# Designing an antibody Fv against ATP synthase subunit epsilon

The target is F0F1 ATP synthase subunit epsilon from Bdellovibrionales.

Target sequence: MQLSLISPDKLVFNNKAVSSIAVVSTEGCLQVLKGHAPLLTTLGKGALKFYDINKKAFSSYFVEGGYLEVSPQGNVLILAETLKD

Starting Fv, numbered sequentially along each chain: VH: EVQLQESGPSLVKPSQTLSLTCSVTGDSISSGYWSWIRKFPGNKLEYMGYIDNEGETAYHPSLKSRISITRDTSKNQHYLQLSSVTTEDTATYYCANNFTGYWGEGTLVTVSA VL: DIVLTQSPATLSVTPGDSVSLSCRASQSVDNYLHWYQQKSHESPRLLIKYAKYKASGIPSRFSGSGSGTDFTLSINSVETEDFGMYFCQQSYNQVYTFGGGTKLEIK

In silico complex, binder last:
């Protein structure tokens, strides 16, 4: 599964290989794994955590606002309004 | 506000190396994606390549043997080198911050004997 | 590499008309498709990112749709400032490509 992370002022990364994504949506905590159904939701305030397959480690960002989309192909796009390490 | 500005020669002879500098203000080039794009006569755009947030590069396959994109984070600049140029490399060259919509003004480079 | 085919090559309209510009990819690019406008003697301007998300400061008359191989840029009620070139660009793989462009011109 791949993750792309965009903020208003930069592309943070594009098509990063990940095995899990955990984030806070406006409707509650959300976890995305391989095979997740297509989804479009708005992001709340909280941690974005994902397992980076190539680095074999979790990475974390703080996100407030924006969108998360799971495409029909299972790729995940996060457009964050506020993003912090 | 992020601003990008290209600088370098406007005229280069065939077989030489074209070297351009992109100077960036308003953001650090140590994060994000930083790209070179050129526009040929006849309004055709080519995405030449980029340097990503980890300092890794990716290049258009047609240019891979001749192109180098590098950066100097202490000067907040990134660079294009295109070797063995021909008249077909005559174009307006842009640097850009990928997907945020910040572009330089572009610089016309003519390759002529 | 992924070839992007834009149609029509030229689109002649009167201000106030609504138009659609097409971009077709040679293989699926998922939603990794972006739209740019370029007016004469200006740098390209990002309009739409990731098929449907307007870039900052882009008027509401612009919208994007599509996924996979077929993408559309729509302009509701074209204004005189909208005439110029429109390009699609994909970022699905590491080799990014542009389409050949559509010229939007006054009838």
């Amino acid at each position: 599964m791949q993750l792309s992370l965009i903020s208003p002022d930069k592309l943070v990364f594009n098509n990063k290989a990940v095995s899990s994504i955990a984030v806070v949506s406006t409707e509650g905590c959300l976890q995305v794994l391989k095979g997740h159904a297509p989804l479009l939701t708005t992001l709340g305030k909280g941690a974005l955590k994902f397992y980076d397959i190539n680095k074999k480690a979790f990475s974390s960002y703080f996100v407030e606002g924006g969108y998360l989309e799971v495409s029909p192909q299972g790729n995940v796009l996060i457009l964050a309004e506020t993003l912090k390490d | 506000e992020v601003q990008l500005q290209e600088s370098g020669p406007s005229l280069v002879k065939p077989s030489q190396t074209l070297s351009l500098t992109c100077s960036v203000t308003g953001d650090s080039i140590s994060s994000g994606y930083w790209s070179w794009i050129r526009k040929f006569p006849g309004n055709k755009l080519e995405y030449m390549g980029y340097i990503d947030n980890e300092g890794e590069t990716a290049y258009h396959p047609s240019l891979k043997s001749r192109i180098s994109i590098t950066r100097d984070t202490s000067k907040n600049q990134h660079y294009l080198q295109l070797s063995s140029v021909t008249t077909e490399d005559t174009a307006t060259y842009y640097c850009a911050n990928n997907f945020t919509g910040y572009w330089g003004e572009g610089t016309l480079v003519t390759v002529s004997a | 590499d992924i070839v992007l085919t834009q149609s029509p090559a030229t689109l002649s309209v009167t201000p106030g008309d609504s138009v659609s510009l097409s971009c077709r990819a040679s293989q699926s690019v998922d939603n990794y498709l972006h739209w740019y406008q370029q007016k004469s003697h200006e740098s390209p301007r990002l309009l739409i990112k990731y098929a449907k998300y307007k870039a900052s400061g882009i008027p509401s008359r612009f919208s994007g749709s599509g996924s996979g191989t077929d993408f559309t840029l729509s302009i509701n009620s074209v204004e005189t400032e909208d005439f110029g070139m429109y390009f699609c660009q994909q970022s699905y793989n590491q080799v990014y490509t542009f389409g050949g462009g559509t010229k939007l011109e006054i009838k």

Every structure and binding outcome here is computed, and nothing has been measured.

## Trial 1: light-chain K52S

Light-chain K52S gives a poorer predicted binder than the starting design. In CDR-L2, K52 forms a salt bridge with target E69. Serine is short and uncharged and makes no lasting contact, so the lost charge pair is the likely cost.

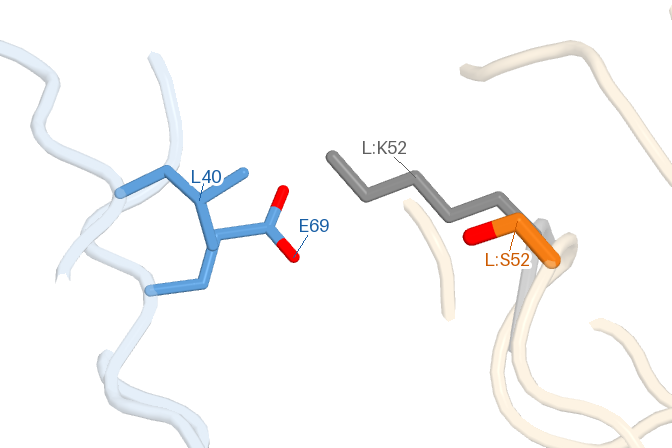
Light-chain K52S beside target L40 and E69, with the old side chain gray, the new one orange and target residues blue. The close-ups each come from a single predicted structure, whose polar contacts are dashed; the text goes by what most predictions agree on, which may be fewer bonds.

## Trial 2: light-chain K52R

With light-chain K52R, predicted binding is about the same. Arginine preserves the salt bridge to target E69, which also gains a hydrogen bond from light-chain N31. Either long, positive side chain appears to serve, and the starting design remains the current lead.

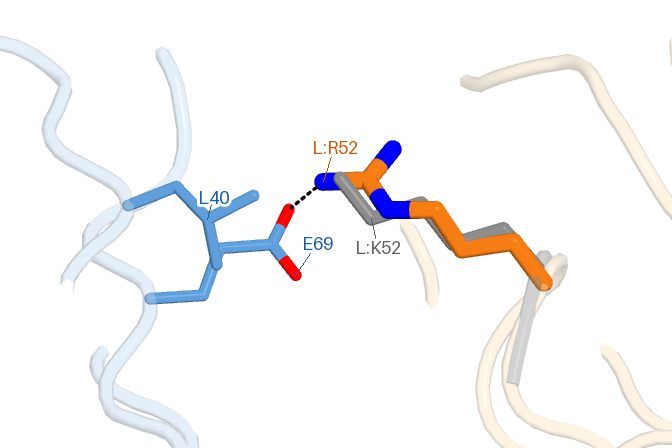
Light-chain K52R near target L40 and E69.

## Trial 3: heavy-chain G32N/F99I

Heavy-chain G32N/F99I is a better predicted binder and becomes the current lead. In CDR-H1, glycine only grazes target K10 and L11, whereas asparagine rests against K10 and hydrogen-bonds to the backbone of D9 and L11. In CDR-H3, phenylalanine's packing against target L11 gives way to faint isoleucine contacts with I6 and L11.

Elsewhere, heavy-chain Y33 loses its bond to the target N14 backbone, and heavy-chain E54 its salt bridge to target K16. The new amide plausibly outweighs these losses, but neither change is tested alone.

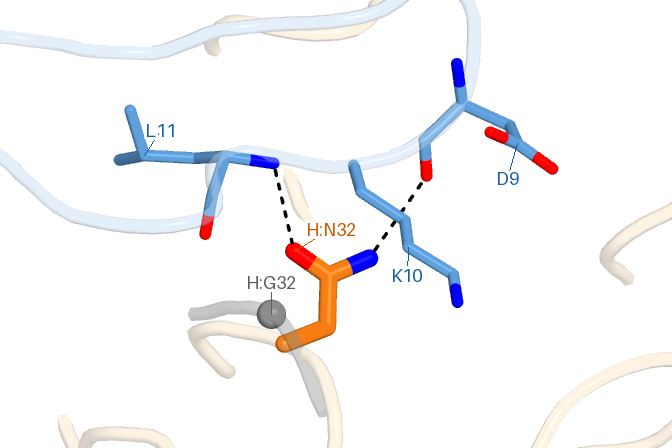
Heavy-chain G32N with target D9, K10 and L11.

## Trial 4: heavy-chain E54D

Heavy-chain E54D makes little difference to predicted binding and is not kept. The shorter acid in CDR-H2 still pairs with target K55, and heavy-chain Y33 regains its bond to the target N14 backbone. The exact length of the acid seems unimportant.

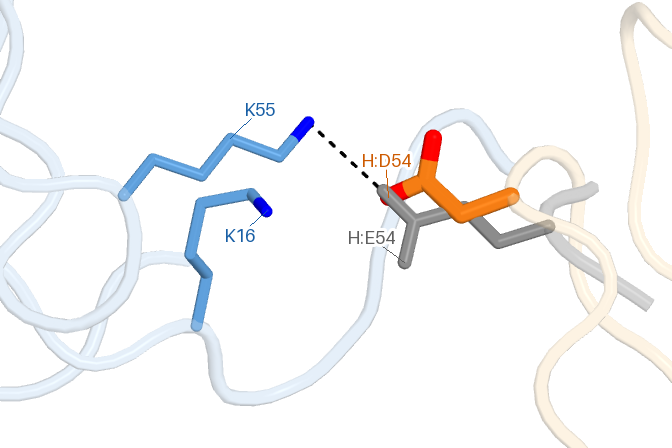
Heavy-chain E54D alongside target K16 and K55.

## Trial 5: heavy-chain I99P/Y102M

A poorer predicted binder results from heavy-chain I99P/Y102M, both in CDR-H3. Proline does pack against target L11, but methionine hardly reaches target D9, where the tyrosine sat. Losing that ring may hurt, or proline may constrain the loop unfavorably; this trial cannot separate the two.

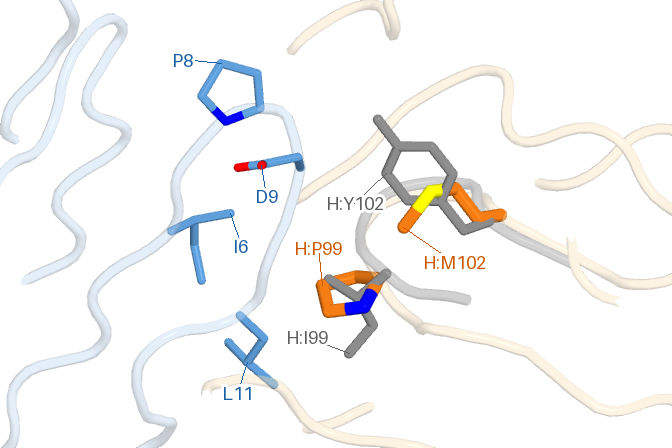
Heavy-chain I99P/Y102M among target I6, P8, D9 and L11.

## Trial 6: light-chain Y53F

Light-chain Y53F is a comparable predicted binder, so tyrosine stays. The CDR-L2 ring still lies against target Y67 and L79 and now meets L77 too. Removing the hydroxyl costs a hydrogen bond to target E69, but light-chain N31 forms one with that residue, which may compensate.

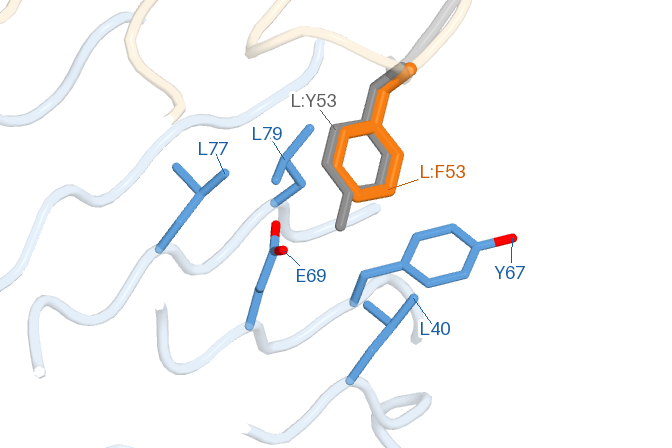
Light-chain Y53F with target L40, Y67, E69, L77 and L79.

## Trial 7: heavy-chain N32D/light-chain K52A

Heavy-chain N32D/light-chain K52A is a much poorer predicted binder. Aspartate keeps the contacts with target K10 and L11 but loses the bond to the D9 backbone. Alanine gives up the salt bridge to target E69, although light-chain N31 gains a hydrogen bond there.

Both changes could contribute. Aspartate lacks asparagine's side-chain hydrogen-bond donor and brings negative charge near target D9, while alanine repeats the loss seen in trial 1.

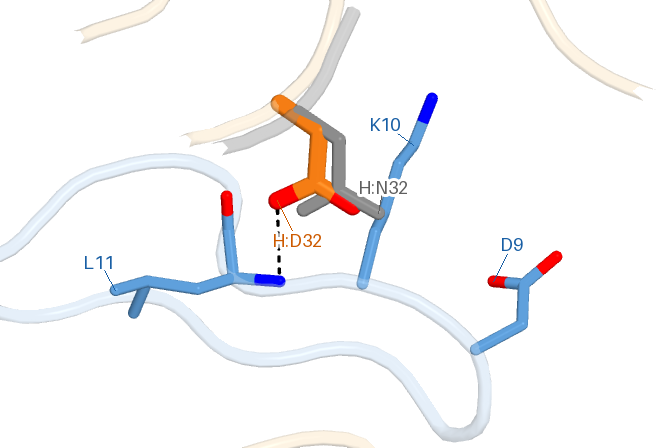
Heavy-chain N32D next to target D9, K10 and L11.

## Trial 8: light-chain N31Q

Predicted binding holds level with light-chain N31Q. This CDR-L1 asparagine only brushes target E69 and L77, and the longer glutamine adds an equally faint contact with S71. The extra reach finds no firm partner, and the current lead stands.

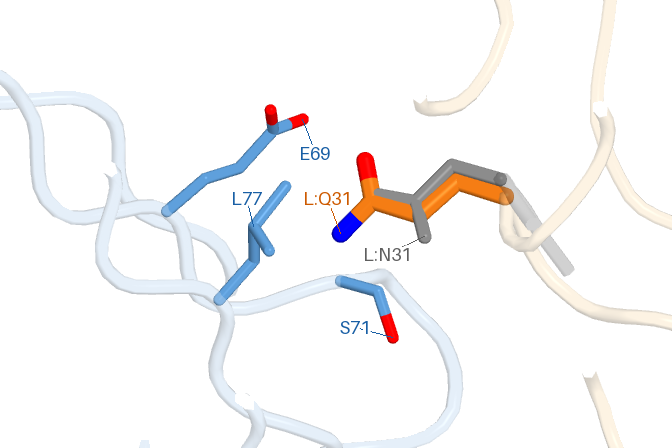
Light-chain N31Q near target E69, S71 and L77.

## Trial 9: light-chain Y92Q

Light-chain Y92Q is neither a better nor a poorer predicted binder, and is set aside. This CDR-L3 position hydrogen-bonds to target N15 through its own backbone, which probably explains why glutamine can stand in for tyrosine.

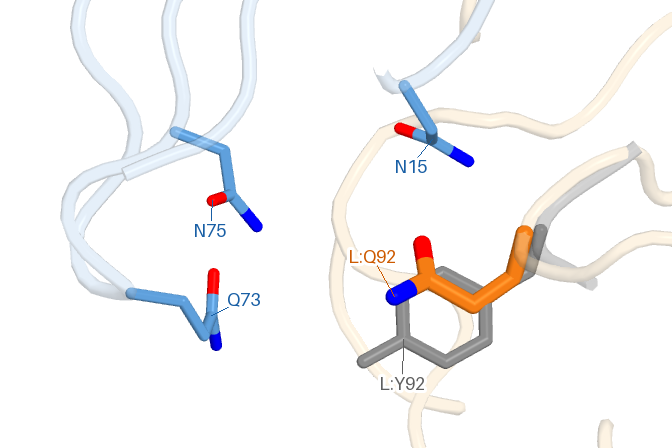
Light-chain Y92Q beside target N15, Q73 and N75.

## Trial 10: light-chain Y32R

Light-chain Y32R yields a better predicted binder and joins heavy-chain G32N/F99I in the current lead. The CDR-L1 tyrosine hydrogen-bonds to target S4 and N15 and packs against S4, N14 and N15. Arginine gives up the packing but keeps those bonds and adds one to the target V76 backbone. Heavy-chain Y33 also recovers its bond to the target N14 backbone. A flexible side chain tipped with several donors seems well suited to this polar patch.

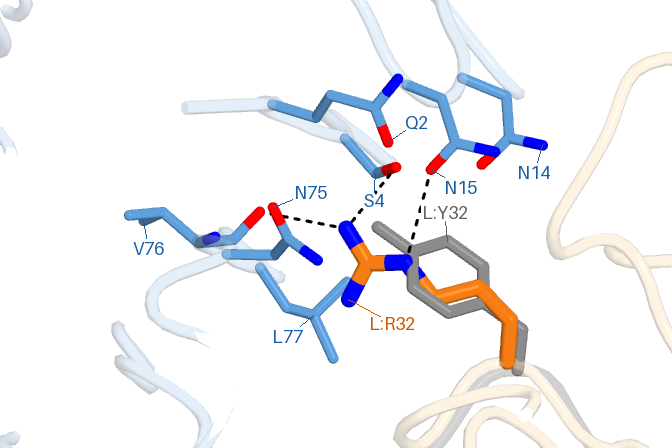
Light-chain Y32R amid target residues including S4, N14, N15 and V76.

## Trial 11: heavy-chain N53L/E54Q

The CDR-H2 pair heavy-chain N53L/E54Q makes a poorer predicted binder. Leucine rests against target V12 but cannot replace asparagine's hydrogen bond to its backbone, and neutral glutamine loses the salt bridge to target K55. The links from heavy-chain D27 to target K10 and from heavy-chain Y33 to target N14 also disappear. Hydrophobic contact seems a poor substitute for this polar network, though the blame cannot be divided between the changes.

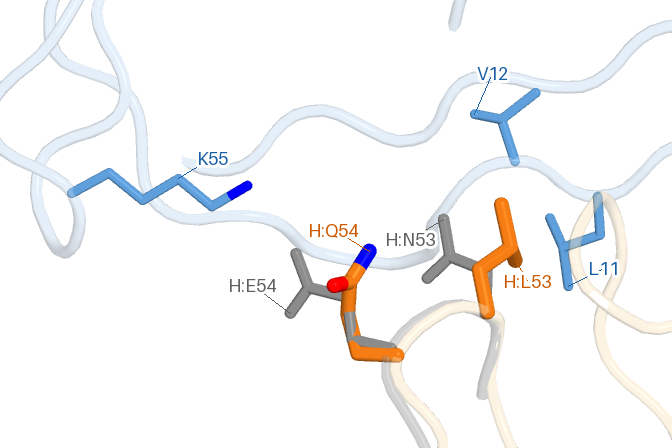
Heavy-chain N53L/E54Q with target L11, V12 and K55.

## Trial 12: light-chain D30W

Light-chain D30W is a far poorer predicted binder. The CDR-L1 aspartate hydrogen-bonds to target S71 and N75 and sits against Q73. The variant cannot be placed reliably on the target, so its contacts are unknown. Presumably a bulky indole cannot reproduce what a compact hydrogen-bond acceptor does here.

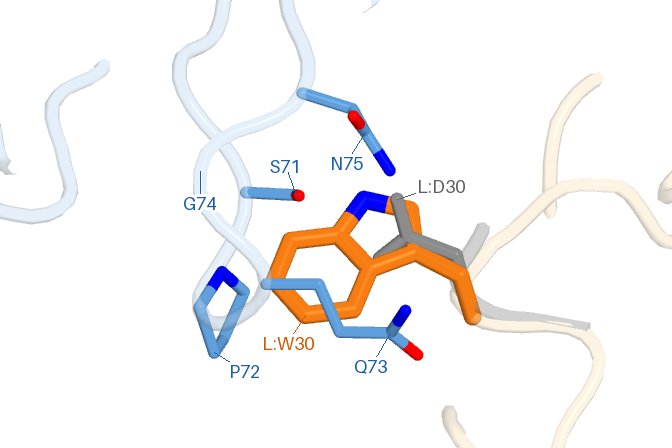
Light-chain D30W overlaid on the earlier design's pose, near target S71, Q73 and N75.

## Trial 13: light-chain N31S/S91T

Light-chain N31S/S91T produces a much poorer predicted binder, and the local contacts do not explain why. Serine in CDR-L1 remains marginal to the interface, and threonine in CDR-L3 keeps the backbone-mediated bonds to target N14 and N15.

The clear losses are farther away, where heavy-chain D27, Y33 and N53 lose their polar links to target K10, N14 and V12, respectively. Branched threonine might shift how the Fv sits, but neither change is isolated.

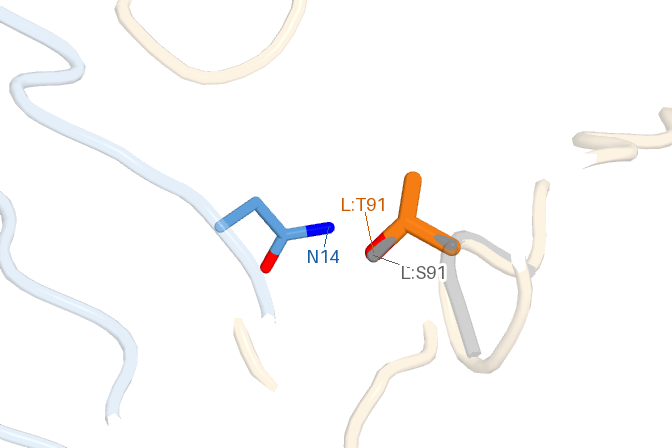
Light-chain S91T beside target N14.

## Trial 14: heavy-chain N32D/light-chain D30G

Combining heavy-chain N32D/light-chain D30G gives a far poorer predicted binder, with no trustworthy bound arrangement to inspect. The changes remove the amide that bonds to the backbone of target D9 and L11, and the carboxylate that engages target S71 and N75. Disturbing both sites probably explains the drop, in unknown shares.

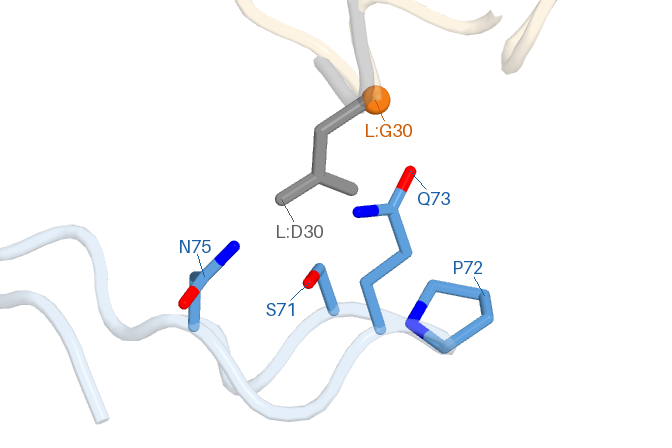
Light-chain D30G superimposed on the earlier design's pose, with target S71, P72, Q73 and N75.

## Trial 15: heavy-chain Y102N

Heavy-chain Y102N is a poorer predicted binder. Tyrosine lies against target D9, whereas the smaller asparagine holds no steady contact, and the salt bridge from heavy-chain D27 to target K10 is lost too. As trial 5 hinted, a broad ring may help seat CDR-H3 against this target loop.

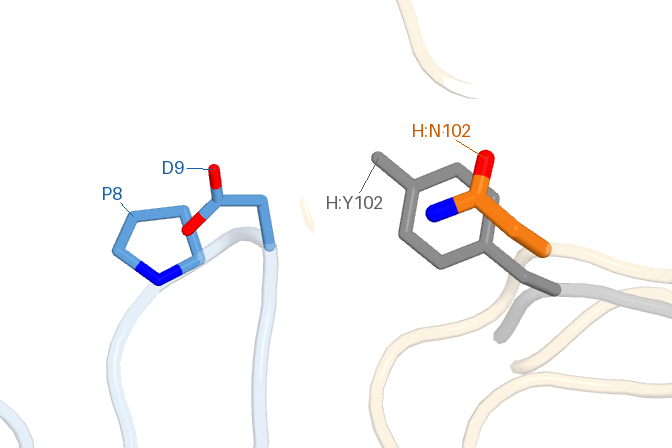
Heavy-chain Y102N near target P8 and D9.

## Trial 16: light-chain Y92G

With light-chain Y92G, the design is a better predicted binder and becomes the current lead. Glycine retains the backbone-mediated bond to target N15, while target Q73 loses the hydrogen bonds it had from light-chain Y92 and S28. These contacts do not account for the gain. Since glutamine was neutral on an earlier lead, glycine's minimal size or backbone freedom may be what helps.

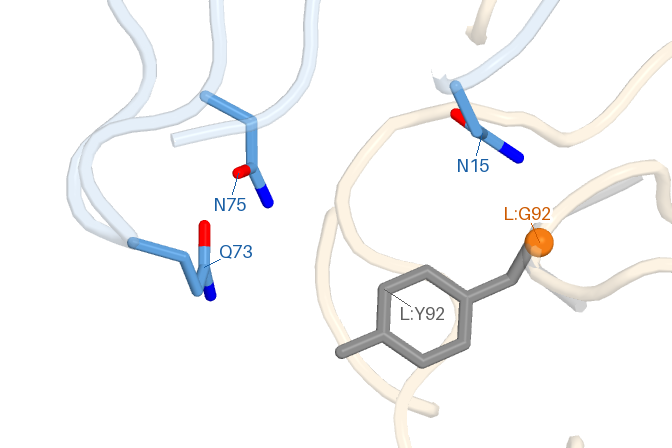
Light-chain Y92G with target N15, Q73 and N75.

## Trial 17: light-chain D30L

Light-chain D30L leaves a much poorer predicted binder, whose position on the target is too uncertain to interpret. Leucine is far closer to aspartate in size than tryptophan is, yet its side chain cannot hydrogen-bond to target S71 or N75. Lost polar contacts, more than bulk, look like the problem shared by the replacements at this position.

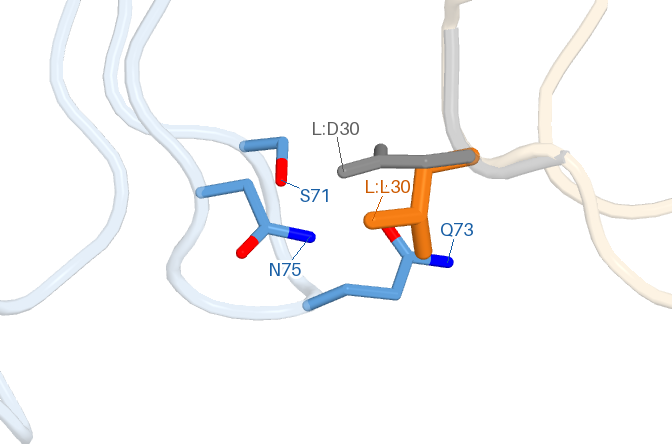
Light-chain D30L placed on the earlier design's pose, beside target S71, Q73 and N75.

## The final design and what the predictions favor

The best design comes from trial 16 and carries heavy-chain G32N/F99I and light-chain Y32R/Y92G. It is a far better predicted binder than the start, with a confidently modelled interface.

Final sequence: VH: EVQLQESGPSLVKPSQTLSLTCSVTGDSISSNYWSWIRKFPGNKLEYMGYIDNEGETAYHPSLKSRISITRDTSKNQHYLQLSSVTTEDTATYYCANNITGYWGEGTLVTVSA VL: DIVLTQSPATLSVTPGDSVSLSCRASQSVDNRLHWYQQKSHESPRLLIKYAKYKASGIPSRFSGSGSGTDFTLSINSVETEDFGMYFCQQSGNQVYTFGGGTKLEIK

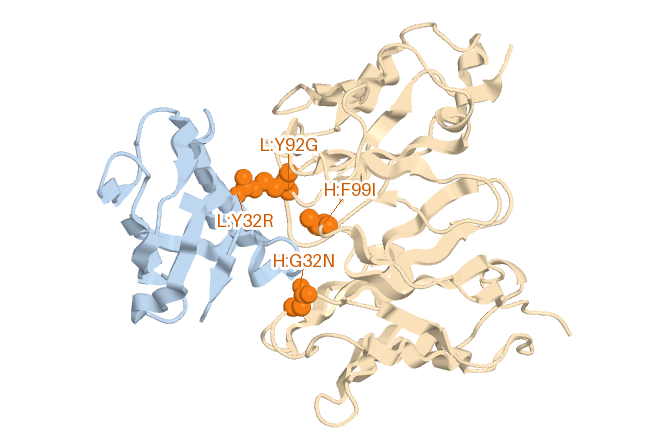
The whole final complex, with the target pale blue, the binder pale orange and side chains that differ from the start as orange spheres.

On the light chain, the predictions most clearly favor D30, a compact acceptor for target S71 and N75. They also favor the donors of R32 facing target S4, N15 and V76, and lysine or arginine at position 52 opposite target E69. Light-chain Y50 and Y53 cover the hydrophobic patch of target I6, L77 and L79, with phenylalanine tolerated at 53. Light-chain S91 and G92 use their backbones to engage the target N14–N15 segment, supported by light-chain Y96, and glycine is the preferred residue tried at 92.

On the heavy chain, the favored design bonds to the target's exposed backbone between D9 and N14 through N32, Y33 and N53. Acids at heavy-chain 27 and 54 pair with target K10 and K55. Heavy-chain I99, T100 and the ring of Y102 supply packing around target D9 to L11.

The predictions argue against hydrophobic residues at light-chain 30, short neutral ones at light-chain 52, and losing the ring at heavy-chain 102. Heavy-chain N32D, I99P and N53L/E54Q, and light-chain D30G and N31S/S91T, also deserve caution, although the evidence against them comes only from paired changes.